# Swapping side chains on a minibinder for a Streptomyces anti-anti-sigma factor

The target is an anti-anti-sigma factor from Streptomyces, or possibly one domain of it.

Target sequence: MTHIPSPCRVRDVPGRGTLFVLPPEIDLSNAPALCAGVLAHAAARPARLRLLVLDLTQTEFMDSQGARLVLDVLHRLPPHIRLRVAAAPYGIPRRVLEVTGVRRDVPVYDDPEQALRA

Starting binder sequence: SVVYDDGGLRIKLAFFKTDDGDLEIFAKFRSKEADESVSLPVKIPFSDDLEISVSVDGNTVTITINGEEFTAKLKHPIKKLKIKLKVSVNVEPQ

Modelled complex:
């Protein structure tokens, strides 16, 4: 078996945006590849895509590289694309985003449907 | 982050210095045999050096960090285990 990066799952939601479901764990082993994948997907749809949601509700662990991932996406997205994050109220990703201050720069919602609808 | 993995139990630790001068630590304990995990957020006074021990007895995981003890419970028992880690947290607070 070969080592394969853990890709996020992508769901385009017509009329609303694109949802990226991030993996159960985010750290240095996968955060750069996840960031690159998200940005490449956004670049492939720049004219029609207006909203991108990073869904951390399936993520059970992340360290500072997960917070870096969110900020890197925020700062490198084309300006016409808004970024939102979904993170479960009791999950580690929610607390990481709070303690690192990322929540002040990016809207965070309790679940991905809320993030898409807002 | 710090990772320990012996094929049966995996432990991941992430460390964050908070603005109020504490250290927040997020631990995830995964039992590979039972395919289950439990997460444990803890907060201690900041320290540059951490002495961390983890012990497992039955379904109870105990993590001790600089003398402070925290527990988490899995649903299923796992193999008895005791490990010690020394972690240096390099932070330039000022």
């Amino acid at each position: 078996m070969t080592h394969i990066p853990s890709p996020c799952r992508v769901r385009d939601v017509p009329g609303r945006g694109t949802l990226f479901v991030l993996p159960p764990e985010i750290d240095l082993s996968n955060a750069p590849a996840l960031c690159a994948g998200v940005l490449a997907h956004a670049a492939a749809r720049p004219a029609r895509l207006r909203l991108l949601v990073l869904d951390l509700t399936q993520t059970e662990f992340m360290d500072s590289q997960g917070a870096r991932l969110v900020l890197d996406v925020l700062h490198r997205l084309p300006p016409h694309i808004r970024l939102r994050v979904a993170a479960a109220p009791y999950g580690i990703p929610r607390r990481v985003l709070e303690v690192t201050g990322v929540r002040r720069d990016v809207p965070v919602y309790d679940d991905p449907e809320q993030a898409l609808r807002a | 982050s710090v990772v320990y993995d012996d094929g049966g139990l995996r432990i991941k630790l992430a460390f964050f210095k908070t603005d109020d001068g504490d250290l927040e630590i997020f631990a995830k304990f995964r039992s590979k045999e039972a395919d289950e995990s439990v997460s444990l957020p803890v907060k201690i006074p900041f320290s540059d050096d951490l002495e961390i021990s983890v012990s497992v007895d039955g379904n109870t995981v105990t993590i001790t960090i600089n003398g402070e003890e925290f527990t988490a419970k899995l649903k299923h028992p796992i193999k008895k285990l005791k490990i010690k880690l020394k972690v240096s947290v390099n932070v330039e607070p000022q």

Every structure and binding effect described here comes from computation, not measurement.

1. The first swap on the binder, P93N, leaves predicted binding unchanged. Neither proline nor asparagine makes steady contact with the target from this loop. Elsewhere, binder S1 comes to rest against target F61, but the starting design remains the incumbent.

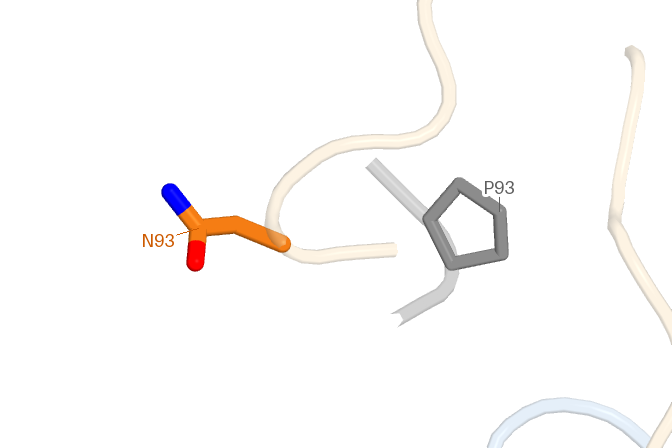
P93N, with the old binder laid onto the new pose and no target residue near enough to draw; close-ups show old side chains in gray, new ones in orange and target residues in blue. Each close-up shows one of several predicted models, with close polar atoms joined by dashes; the text counts only contacts that most of the models share.

2. E24D is expected to reduce affinity. From the binder's third strand, E24 forms a salt bridge with R95 on a target helix, whereas aspartate only grazes R95 and V99. The charge is the same, so the shorter reach is the likely problem.

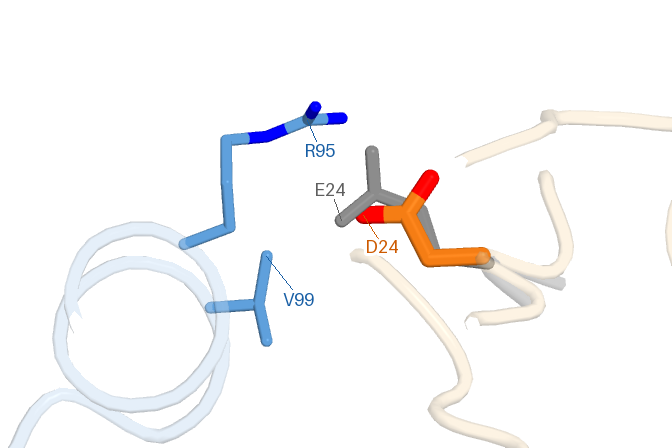
E24D with target R95 and V99.

3. With S1R, predicted binding is sharply reduced. The serine at the binder's N-terminus sits against target D63 and hydrogen-bonds to it. Arginine might seem a natural partner for an aspartate, but the variant cannot be placed reliably, perhaps because the side chain is too large.

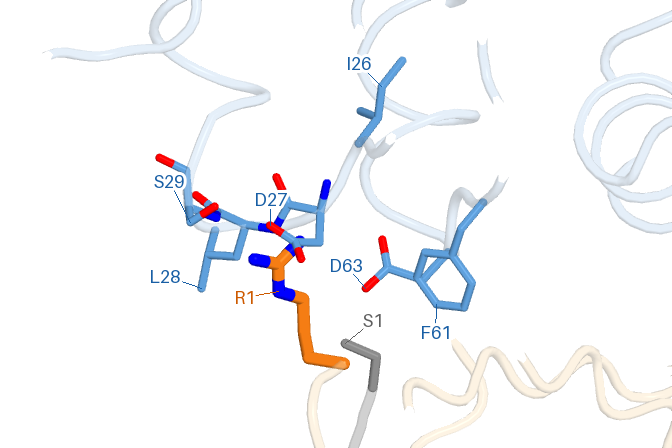
S1R, laid onto the earlier design's pose, with target I26, D27, L28, S29, F61 and D63.

4. Predicted binding is reduced by R10D. On the binder's second strand, R10 makes a salt bridge with E25 in a target loop. Aspartate keeps no lasting contact, and its negative charge is probably unwelcome near that glutamate.

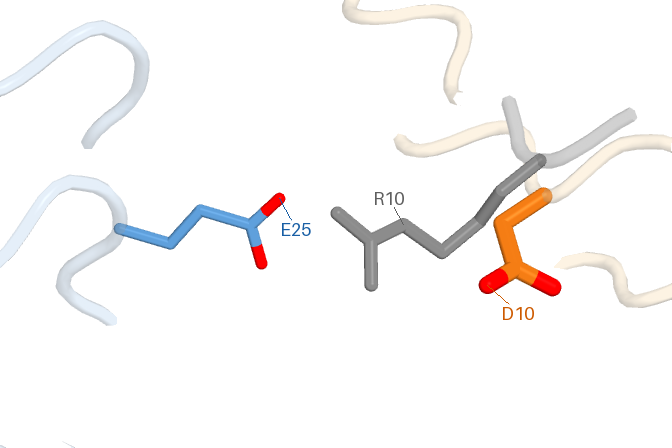
R10D with target E25.

5. A14S is expected to reduce affinity greatly. The alanine, also on the second strand, lies against target F61 and D63, and the serine variant has no dependable binding arrangement. A plausible reading is that this snug spot cannot accommodate a hydroxyl, which costs energy to strip of water.

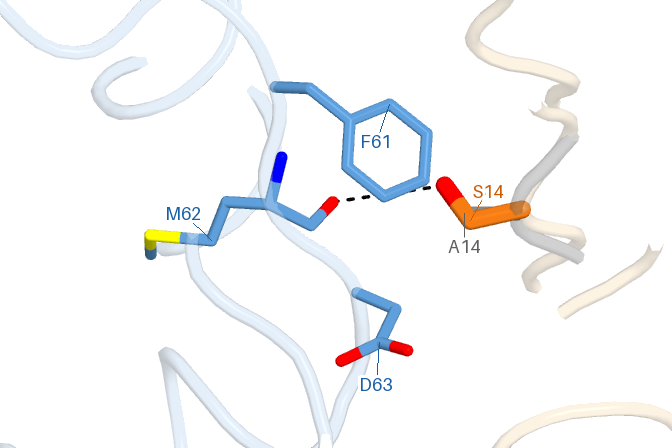
A14S with target F61, M62 and D63.

6. Swapping in tyrosine with S39Y reduces predicted binding. On the binder's fourth strand, serine only brushes target E60 and I92, while tyrosine presses against both and hydrogen-bonds to E60. However, binder K12 stops packing against target E25, and binder K28 against E60. The bulky ring may gain its contacts at its neighbors' expense.

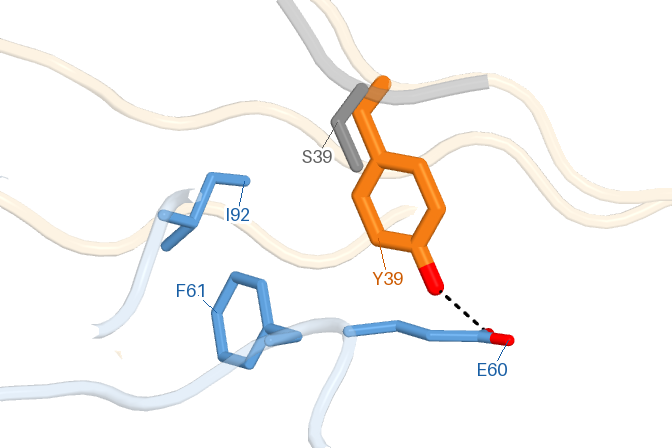
S39Y with target E60, F61 and I92.

7. K12A brings a large drop in predicted binding. This second-strand lysine lays its chain against target E25 and F61 and forms salt bridges with E25 and D27. Alanine offers neither the reach nor the charge, which may be why the model no longer settles on a complex.

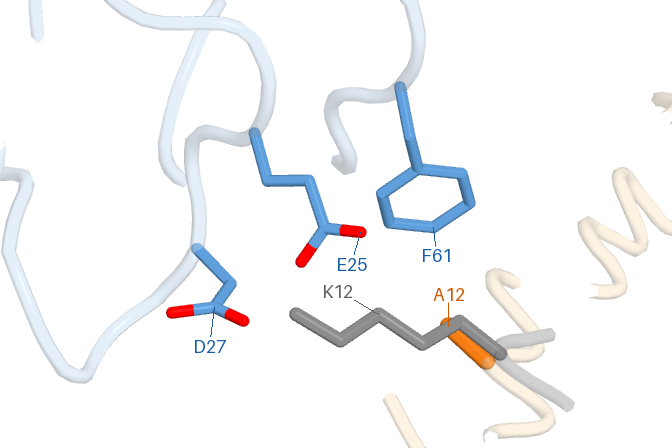
K12A with target E25, D27 and F61.

8. Expected affinity falls steeply with F16Y. From the second strand, F16 nestles against target D63 and the helical residues S64, V96, V99 and T100. Tyrosine adds just a hydroxyl, yet the binder's placement becomes uncertain, suggesting little room for a polar tip on this partly hydrophobic patch.

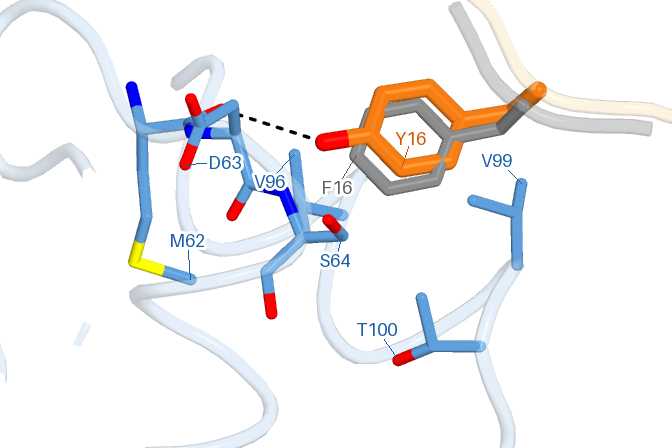
F16Y with target M62, D63, S64, V96, V99 and T100.

9. Back at binder position 12, K12L leaves predicted binding much reduced. Leucine restores some of the bulk that alanine lacked, but again no trustworthy complex emerges. Together, these swaps suggest that lysine's long reach and positive charge, directed at target E25 and D27, matter beyond simple packing against F61.

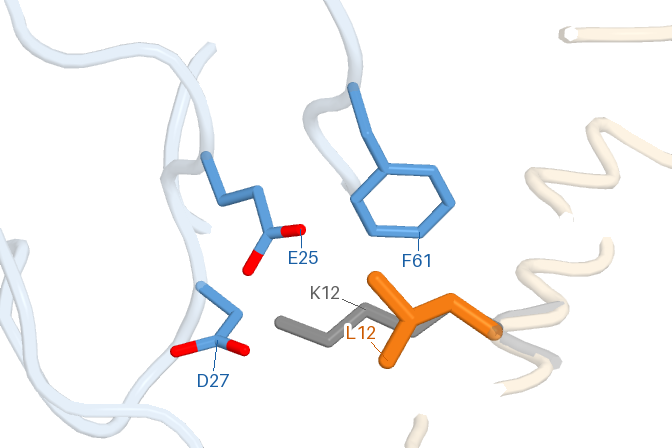
K12L with target E25, D27 and F61.

10. F16M is also expected to reduce affinity substantially. Methionine is hydrophobic but flexible, and this variant finds no convincing fit on the target. Considered alongside tyrosine, it implies that the patch around target V96 and V99 prefers a flat, wholly nonpolar ring.

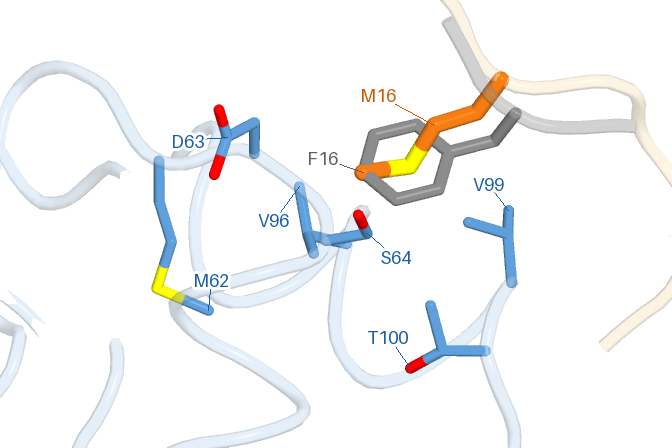
F16M with target M62, D63, S64, V96, V99 and T100.

11. After L13M, predicted binding is essentially unchanged. Although it lies between the sensitive K12 and A14, this binder position only skims target F61 with either residue. Side chains alternate sides along a strand, so it probably points away from the interface.

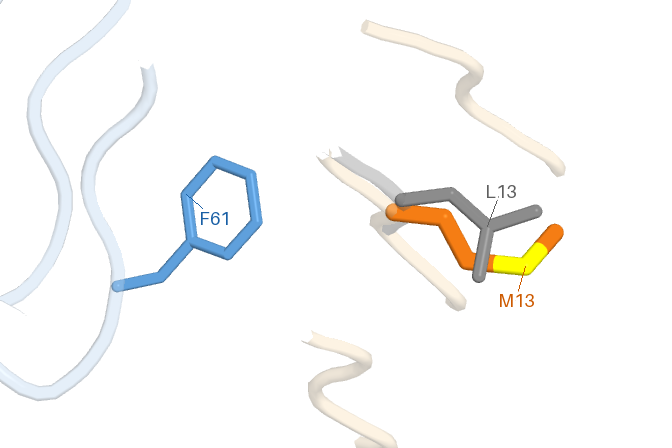
L13M with target F61.

12. K28Q makes no real difference to expected affinity. The third-strand lysine lies against target E25, E60 and F61, with salt bridges to the glutamates. Glutamine hydrogen-bonds to E25 and still rests on E25 and F61, while binder K12 loses its packing against E25. The positive charge at position 28 appears dispensable.

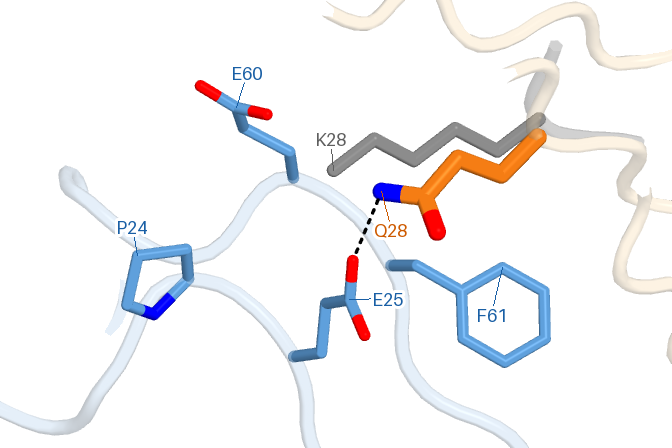
K28Q with target P24, E25, E60 and F61.

13. With P41I, predicted binding is improved. Proline on the binder's fourth strand has no stable contact, but isoleucine reaches I92 and R95 on the target helix. Its branched hydrocarbon suits both I92 and the nonpolar stem of the arginine, and it generally fits a strand better than proline does. This design becomes the incumbent.

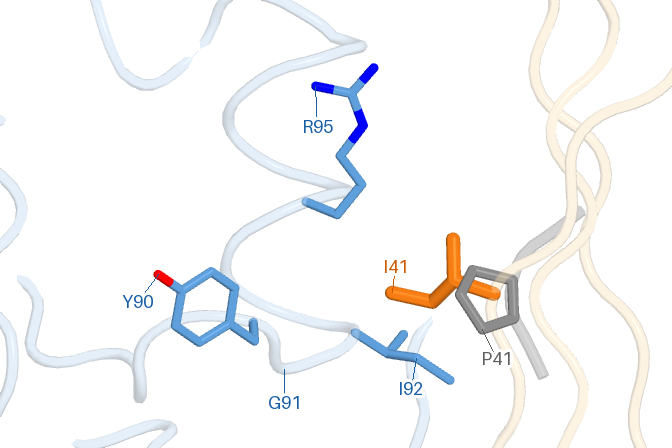
P41I with target Y90, G91, I92 and R95.

14. I25V leaves expected affinity about level with the new incumbent. Neither residue engages the target from this third-strand position, so trimming a carbon apparently matters little. The swap is not kept.

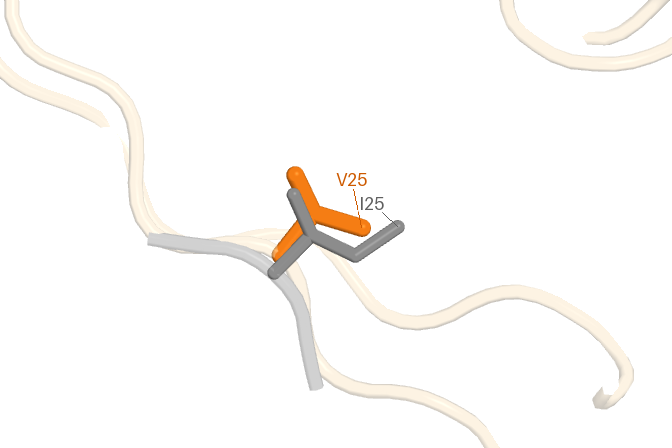
I25V, with no target residue near enough to draw.

15. Predicted binding is heavily reduced by A27K. Alanine and lysine alike make only glancing contact with target I92, and binder P93 newly touches target S64, so the contacts do not explain the loss. A long, charged side chain might disturb the binder's own packing around the third strand.

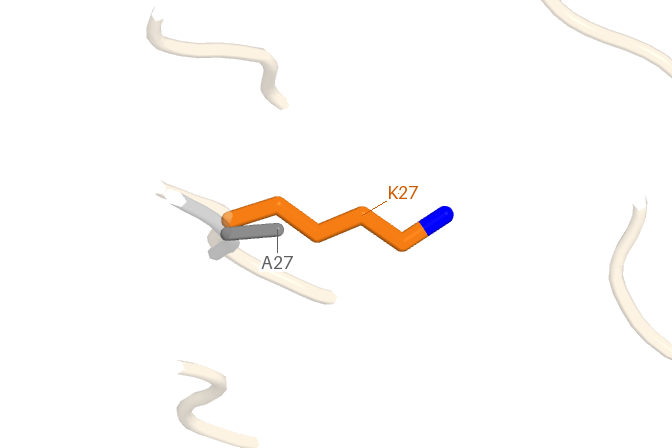
A27K, with no target residue near enough to draw.

16. K28L is expected to enhance affinity. Leucine still lies against target E25, E60 and F61, and the neighboring binder R30 takes over the salt bridges to E25 and E60, although binder S39 loses a hydrogen bond to the E60 backbone. Since glutamine was neutral here, removing the charge seems insufficient: the gain may come from a more hydrophobic partner for F61, together with R30's new role. The swap joins P41I in the incumbent.

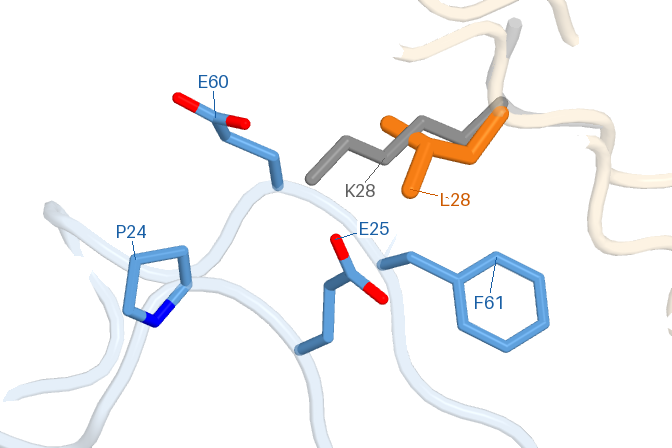
K28L with target P24, E25, E60 and F61.

17. For F26H, predicted binding is improved. On the third strand, phenylalanine contacts target I92, R95 and V96, while histidine keeps only I92 and R95. Binder E24 now packs against target R95, but binder A14 and F16 ease away from D63, and F16 from S64 as well. These contacts do not clearly account for the gain, though a smaller, more polar ring may sit better by the E24 salt bridge. The incumbent takes this swap too.

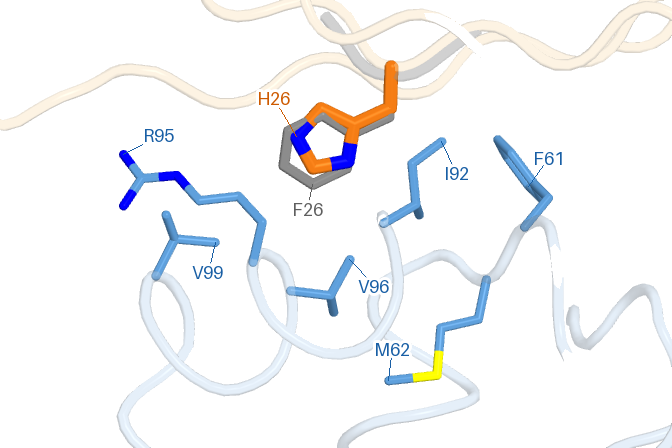
F26H with target F61, M62, I92, R95, V96 and V99.

18. L81V has no appreciable effect on predicted binding. On the binder's eighth strand, neither leucine nor valine holds any contact with the target, and the incumbent stands.

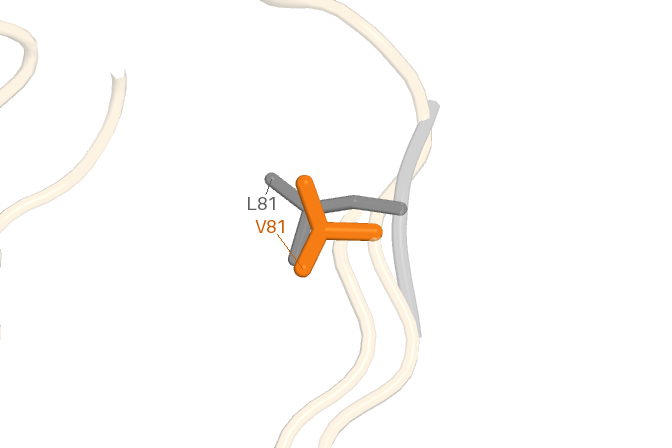
L81V, with no target residue near enough to draw.

The best design overall carries P41I, K28L and F26H. Its predicted binding is greatly improved over the start, and its interface is modelled with confidence.

Final binder sequence: SVVYDDGGLRIKLAFFKTDDGDLEIHALFRSKEADESVSLIVKIPFSDDLEISVSVDGNTVTITINGEEFTAKLKHPIKKLKIKLKVSVNVEPQ

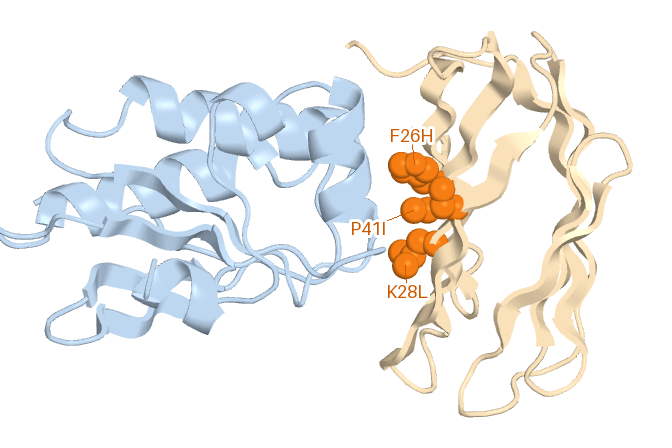
The whole final complex, with the target in pale blue, the binder in pale orange and the side chains that differ from the start as orange spheres.

The predictions favor a binder whose strands cover both the target's acidic loops and its helical patch. At the loops, target E25, D27 and E60 call for long, positive side chains, supplied by binder R10, K12 and R30. Target F61 is best met by a small alanine at binder position 14 and a hydrophobic leucine at 28, while a serine at position 1 hydrogen-bonds to target D63.

On the helical side, the predictions favor phenylalanine at binder position 16 against target V96 and V99. Histidine at 26 and isoleucine at 41 cover target I92 and R95, and a glutamate at 24 is long enough to pair with R95.

The changes to avoid, by these predictions, are removing or reversing the positive charge at binder positions 10 and 12, shortening E24, adding a hydroxyl at 14 or 16, and trading the ring of F16 for a flexible chain. Large side chains at the small positions 1, 27 and 39 are disfavored too, even when, as at 39, they make new contacts of their own.